Target, a DjlA co-chaperone N-terminal domain-containing protein from Bacillota: MFLSQLSEKEKNAFISLSVHVSNSNGIFAEEEKVMIQEYCKEMGIPFFDANNAISMDEVVDVFKASELQIKKIVLLETLGLVYSDGEFDSGEKSFINDYAKKIGLTDADVEKTTVAIKEYLDALKKVTEVIA

Starting design, an 82-residue minibinder: HNKYEGMTKKELKEKIKRLKRLIKGSKKYIELLEEAWENLKKKIKDPKEKKFVKAVINRAIADEFYYIGKYKRKIKQIKELL

Predicted complex (target, then binder):
Amino acid sequence: MFLSQLSEKEKNAFISLSVHVSNSNGIFAEEEKVMIQEYCKEMGIPFFDANNAISMDEVVDVFKASELQIKKIVLLETLGLVYSDGEFDSGEKSFINDYAKKIGLTDADVEKTTVAIKEYLDALKKVTEVIA
Amino acid sequence: HNKYEGMTKKELKEKIKRLKRLIKGSKKYIELLEEAWENLKKKIKDPKEKKFVKAVINRAIADEFYYIGKYKRKIKQIKELL
């Protein structure tokens, strides 16, 4: 929802990050492909091949240099991706905590962002059910 | 390394049933999101608002597909122990 605010370099790094998150979870290739397609639509990118994802070191380098607001947007969007049934997988939690530390975000940033995205997604579901 | 080791066969089967219900719930929510978008796109006049609402709905759909993949992966892991 805020991904259009990223620069072209940051958009590529974000999709690459989502590929790495998916790989750490063992997500089936079909579900990953759908995820990438929706990100491309939101960011105005015509195509992204998951095999061309940049390394996690390169992703970290991009977002370490980003403005603080962008770092937080990316964290929020990534946490939204892994939120399911109110719980994080242990692999996802470890991956995200390590990533956040590497780009200069604090444990408090992660906790606050986690609470915020959970409340947002729960509210969106309730609103959708009311107006559907 | 399978995090479901140590569970009884009954517990594993119950977890599979719960995961299958979660998949059905996610699929139903995707249908609701699609229906909501089809209805809203006819009513929203402002192009910027239309684009924003579409982005919100499309992202919610993508998240649900990702969750379905997670649930399917967990079912596969549990079945390896049965």
């Amino acid at each position: 929802m805020f991904l259009s605010q990223l620069s072209e370099k940051e958009k590529n790094a974000f999709i690459s990050l989502s590929v790495h998150v998916s790989n750490s979870n063992g997500i089936f290739a079909e579900e990953e492909k759908v995820m990438i397609q929706e990100y491309c639509k939101e960011m105005g990118i015509p195509f992204f091949d998951a095999n061309n994802a940049i390394s996690m070191d390169e992703v970290v380098d991009v977002f370490k240099a980003s403005e603080l607001q962008i770092k937080k947007i990316v964290l929020l969007e990534t946490l939204g991706l892994v939120y399911s049934d109110g719980e994080f997988d242990s692999g996802e939690k470890s991956f995200i905590n390590d990533y956040a530390k590497k780009i200069g975000l604090t444990d408090a940033d992660v906790e606050k962002t986690t609470v915020a995205i959970k409340e947002y997604l729960d509210a969106l579901k309730k609103v959708t059910e009311v107006i559907a | 390394h399978n995090k479901y080791e140590g569970m009884t066969k009954k517990e594993l089967k119950e977890k599979i049933k719960r995961l299958k219900r979660l998949i059905k719930g996610s699929k139903k929510y995707i249908e609701l999101l699609e229906e909501a978008w089809e209805n809203l796109k006819k009513k929203i006049k402002d192009p910027k608002e239309k684009k924003f609402v579409k982005a919100v709905i499309n992202r919610a759909i993508a998240d649900e597909f990702y969750y379905i993949g997670k649930y399917k992966r967990k079912i596969k892991q549990i079945k390896e122990l049965l």

The site was largely helical. The binder's first helix lay against target K125, T128 and A132. Its second crossed the nonpolar target residues V34, M35, L81 and L124, among acidic neighbors such as E31, E38, E77 and E92. All structures and outcomes here were computed, and none was confirmed by experiment.

The first candidate, R59Q, replaced a second-helix arginine that lay against target Y39 and held target E77 by a salt bridge and a backbone hydrogen bond. Its predicted binding was judged equivalent, and the starting design remained the current lead. Glutamine instead hydrogen-bonded to the backbone of target M1, while binder A55, I61 and A62 gained contacts that may have offset the lost charge pair.

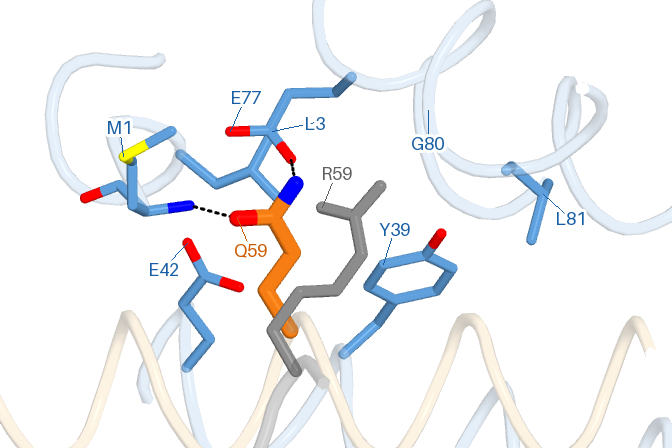
R59Q near target M1, Y39 and E77, with the old side chain gray, the new one orange and target residues blue. In every panel, a dashed line is a polar contact in that particular model; a bond that most other predictions lack is treated as absent in the text.

In A62H+K70Q, the alanine had rested against target M35 and E38, and the lysine had engaged target E92 and the backbone of V82. Under these substitutions, predicted binding was worse. The complex could not be modelled reliably. Crowding by histidine or loss of the lysine's salt bridge could have been responsible.

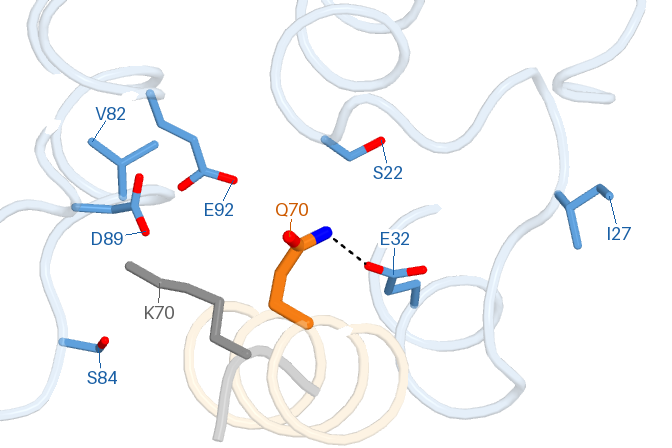
K70Q near target V82 and E92.

F65I+Y67L exchanged two second-helix aromatics. F65 had touched target V34, while Y67 had lain along target Y83 and S84 and hydrogen-bonded to the backbone of G80 and Y83. The predicted interaction was essentially undisturbed, and the lead stayed. Isoleucine reached target E31 and V34, leucine kept only S84, and binder K72 lost its salt bridge to E31. Nonpolar contact apparently sufficed in this combination.

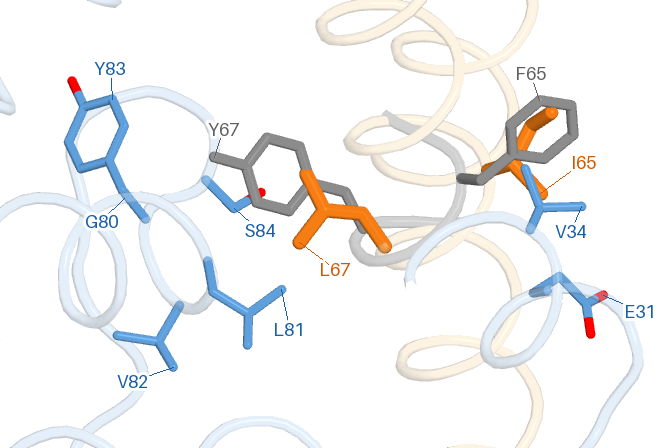
Y67L and F65I with target E31, V34, Y83 and S84.

Y67E put a carboxylate where the tyrosine had met the target backbone. With it, the modelled association seemed to deteriorate sharply, and no dependable pose emerged. A negative charge probably suited neither the backbone carbonyls nor the acidic surroundings.

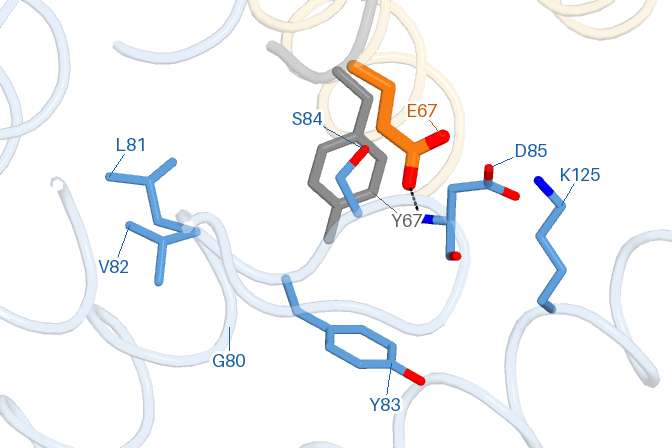
Y67E beside target G80, Y83 and D85.

Y67I+K74E replaced the same tyrosine and a lysine that only grazed target D89. Against the lead, predicted binding was judged worse, and the binder's placement was uncertain. Isoleucine could not supply the tyrosine's hydrogen bonds, and glutamate may have repelled D89, but the effects could not be separated.

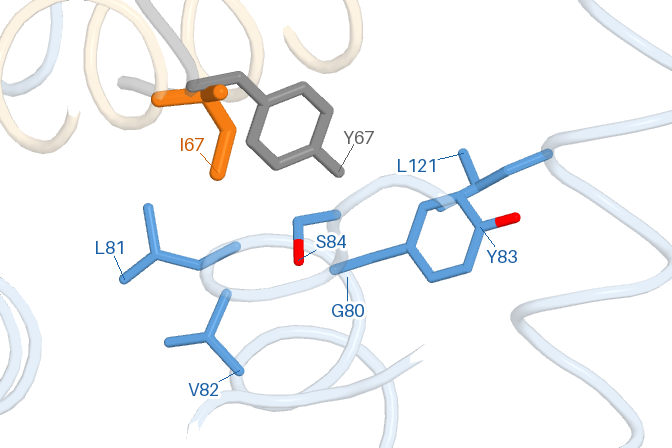
Y67I beside target G80, Y83 and S84.

Y67V set a still smaller side chain against target Y83 and S84. Under this substitution, computed binding was worse. Valine touched target S84 and D85 without the backbone hydrogen bonds, although binder K74 gained a salt bridge to target E87. Since leucine had been tolerated alongside F65I, reach and shape may have mattered as well as hydrogen bonding.

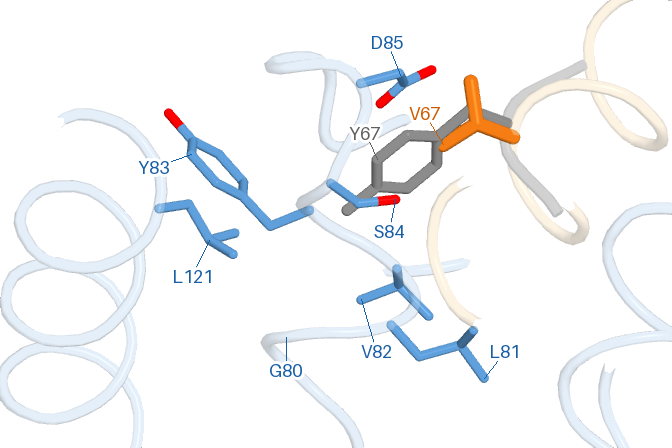
Y67V beside target S84 and D85.

Y29L removed the first-helix ring that lay across target K125 and T128. The predicted interaction was undermined, and the pose became unreliable. Leucine, though hydrophobic, presumably covered these side chains less well than a broad ring.

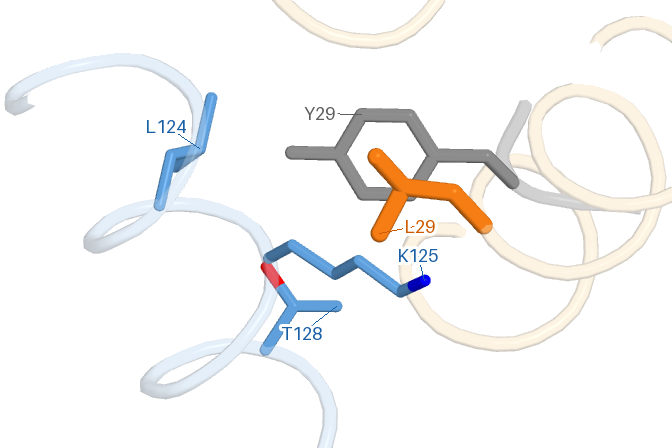
Y29L facing target K125 and T128.

R59K changed the arginine at target Y39 and E77 while preserving its charge. The modelled association seemed to improve greatly, and this candidate became the current lead. Lysine kept the arginine's contacts and added target L3. Binder A62, D63 and Y66 gained contacts with target Y39, L81 and E32, respectively. The slimmer side chain may have let the helix settle while retaining the salt bridge that glutamine had given up.

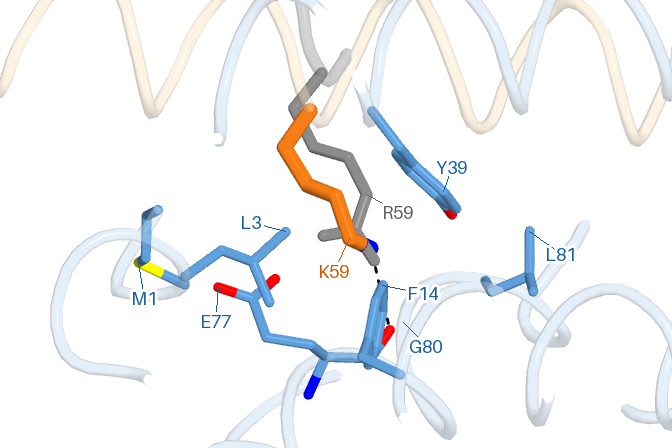
R59K among target L3, Y39 and E77.

K3R+L32Y altered a loop lysine with no lasting target contact and a first-helix leucine touching target A132. Its predicted binding was judged far worse than the new lead's. Arginine formed a salt bridge with target D89 and tyrosine added target E129, while binder F65 lost target E31. These mostly added contacts did not explain so large a decline.

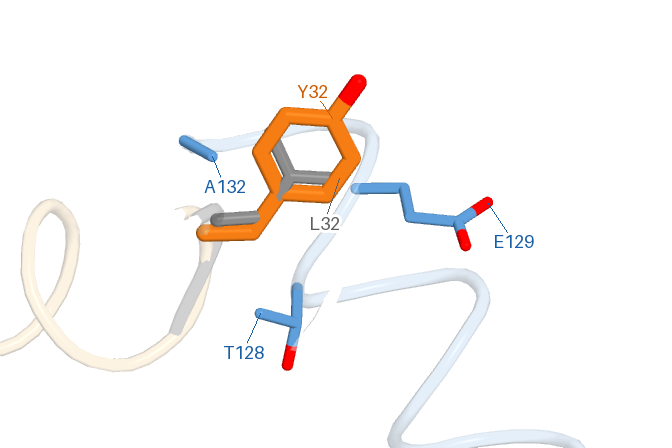
L32Y beside target E129 and A132.

A36I enlarged a first-helix residue that had only brushed target T128, I131 and A132. Under it, predicted binding was worse. Isoleucine made fuller contact with the same residues, so its branched bulk may have strained an already close fit.

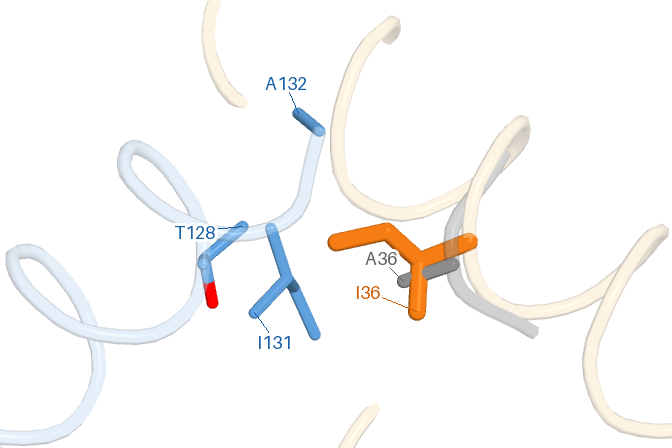
A36I facing target T128, I131 and A132.

Y29D substituted a short acid for the ring over target K125 and T128. The computed interaction was severely undermined, with no trustworthy pose. Any attraction to K125 apparently failed to make up for the lost aromatic surface.

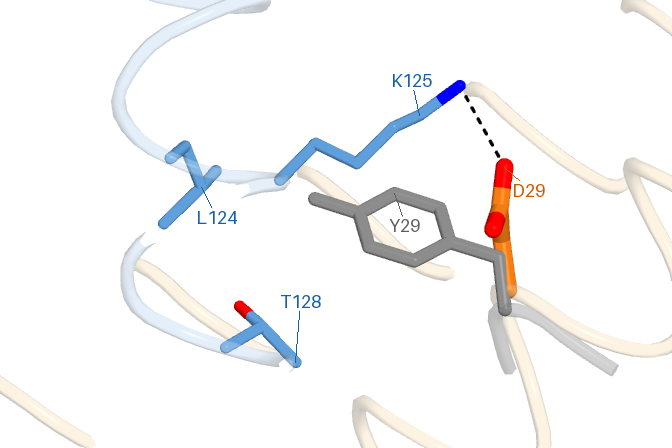
Y29D near target K125 and T128.

F65M replaced the phenylalanine that touched target E31 and V34 in the current lead. The modelled association seemed to deteriorate markedly. Methionine kept those contacts, although binder V56 lost target M1. A flexible chain may have braced this spot less well than a ring or branched side chain, but the contacts left the size of the loss unexplained.

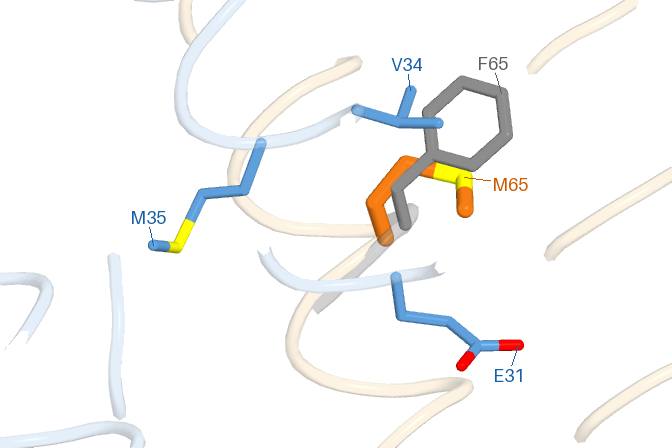
F65M against target E31 and V34.

N58D+F65Y changed that phenylalanine and a second-helix asparagine that skimmed target E42. Predicted binding was judged worse. Aspartate sat near the like charge of target E38, and tyrosine kept only V34. Binder Y66 and R73 lost target E32, while binder K70 gained a hydrogen bond to target S84. Repulsion was a plausible cause, though not an isolated one.

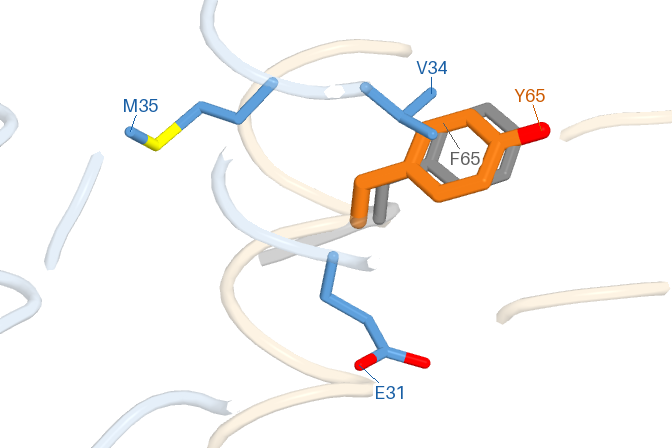
F65Y near target E31 and V34.

L33V+A60M shortened a leucine resting on target T128 and lengthened an alanine at the fringe of target L124. Under the pair, predicted binding was far worse, and no convincing complex emerged. Valine may have left a gap, or methionine may have lacked room.

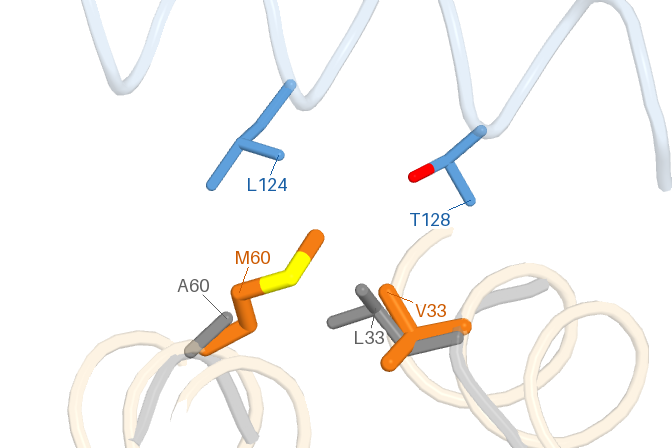
L33V and A60M with target L124 and T128.

E35I+D63L replaced an acid in each binder helix. E35 had touched target A132, and D63 had contacted target L81 and hydrogen-bonded to Y39. The predicted interaction was reinforced, and both substitutions joined R59K in the current lead. Isoleucine kept A132, while leucine nestled among target M35, L81 and L121. Binder Y29 gained a hydrogen bond to the backbone of target K125, and binder K59 shifted from target L3 and Y39 toward M35 and E38, losing its backbone bond to E77. Burying leucine instead of a charge probably helped, although neither substitution was tested alone.

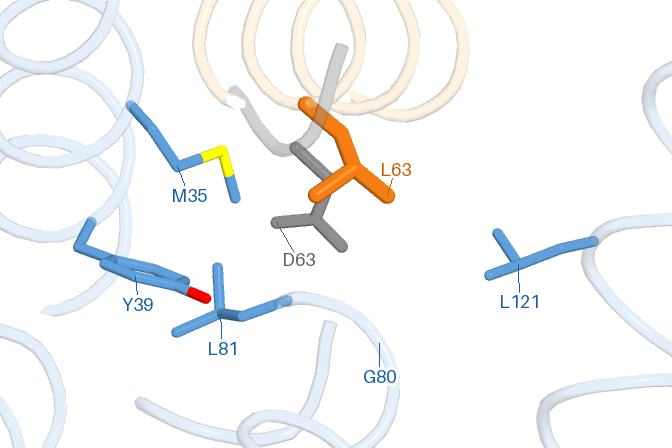
D63L among target M35, L81 and L121.

Y29Q replaced the tyrosine that now both covered target K125 and T128 and bonded to the K125 backbone. The modelled association seemed to deteriorate. Glutamine retained only side-on contact with K125, and binder V56 lost target L124, though binder R73 gained target S24. As with leucine and aspartate, the missing ring was the likely cause.

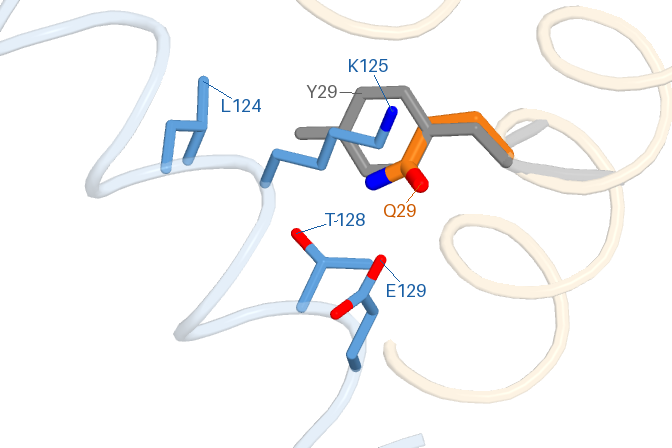
Y29Q beside target K125 and T128.

G25E+F65Y altered a first-helix glycine with no persistent target contact and the phenylalanine at target E31 and V34. Predicted binding was judged equivalent, so the lead was kept. Tyrosine preserved the ring's contacts, and glutamate lay near the like charge of target D85 without evident net cost. This tolerance hinted that N58D had caused the earlier loss with F65Y, although the leads differed.

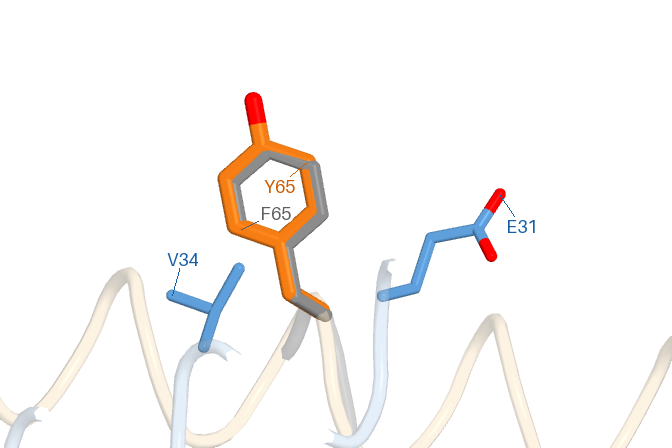
F65Y against target E31 and V34.

The best design overall carried E35I+R59K+D63L. It had a confidently modelled interface and was predicted to bind far better than the start.

Final design: HNKYEGMTKKELKEKIKRLKRLIKGSKKYIELLEIAWENLKKKIKDPKEKKFVKAVINKAIALEFYYIGKYKRKIKQIKELL

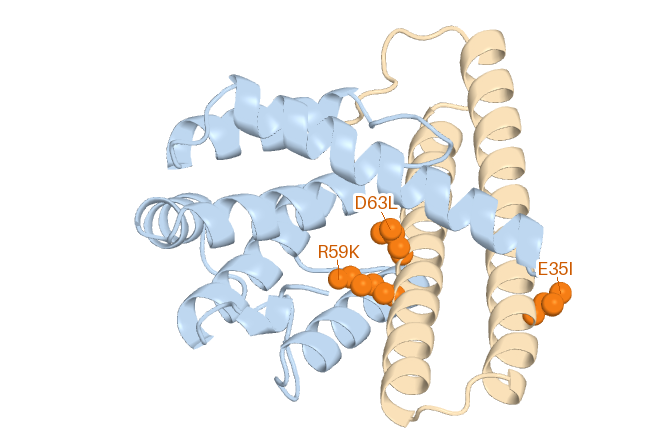
The final complex, with the target pale blue, the binder pale orange and the side chains that differ from the start as orange spheres.

For this target, the predictions favored a nonpolar center bordered by positive charge. The clearest gain came from lysine at binder position 59, which in the final design paired with target E42 and E77. Leucine at binder 63, set among target M35, L81 and L121, was favored together with isoleucine at 35. Tyrosine was preferred at binder 29, over target K125 and T128. At binder 67, along the target's G80 to S84 stretch, nothing surpassed tyrosine, and only leucine, paired with F65I, matched it. Binder 65 suited phenylalanine against target V34 and accepted tyrosine or isoleucine in some combinations.

The predictions disfavored acids at binder 29 and 67, methionine at 65 and isoleucine in place of alanine at 36. Less certainly, because the evidence came from paired substitutions, they favored keeping binder 60 and 62 small, retaining the leucines at 32 and 33 and the lysines at 70 and 74, and avoiding an acid at 58 beside target E38.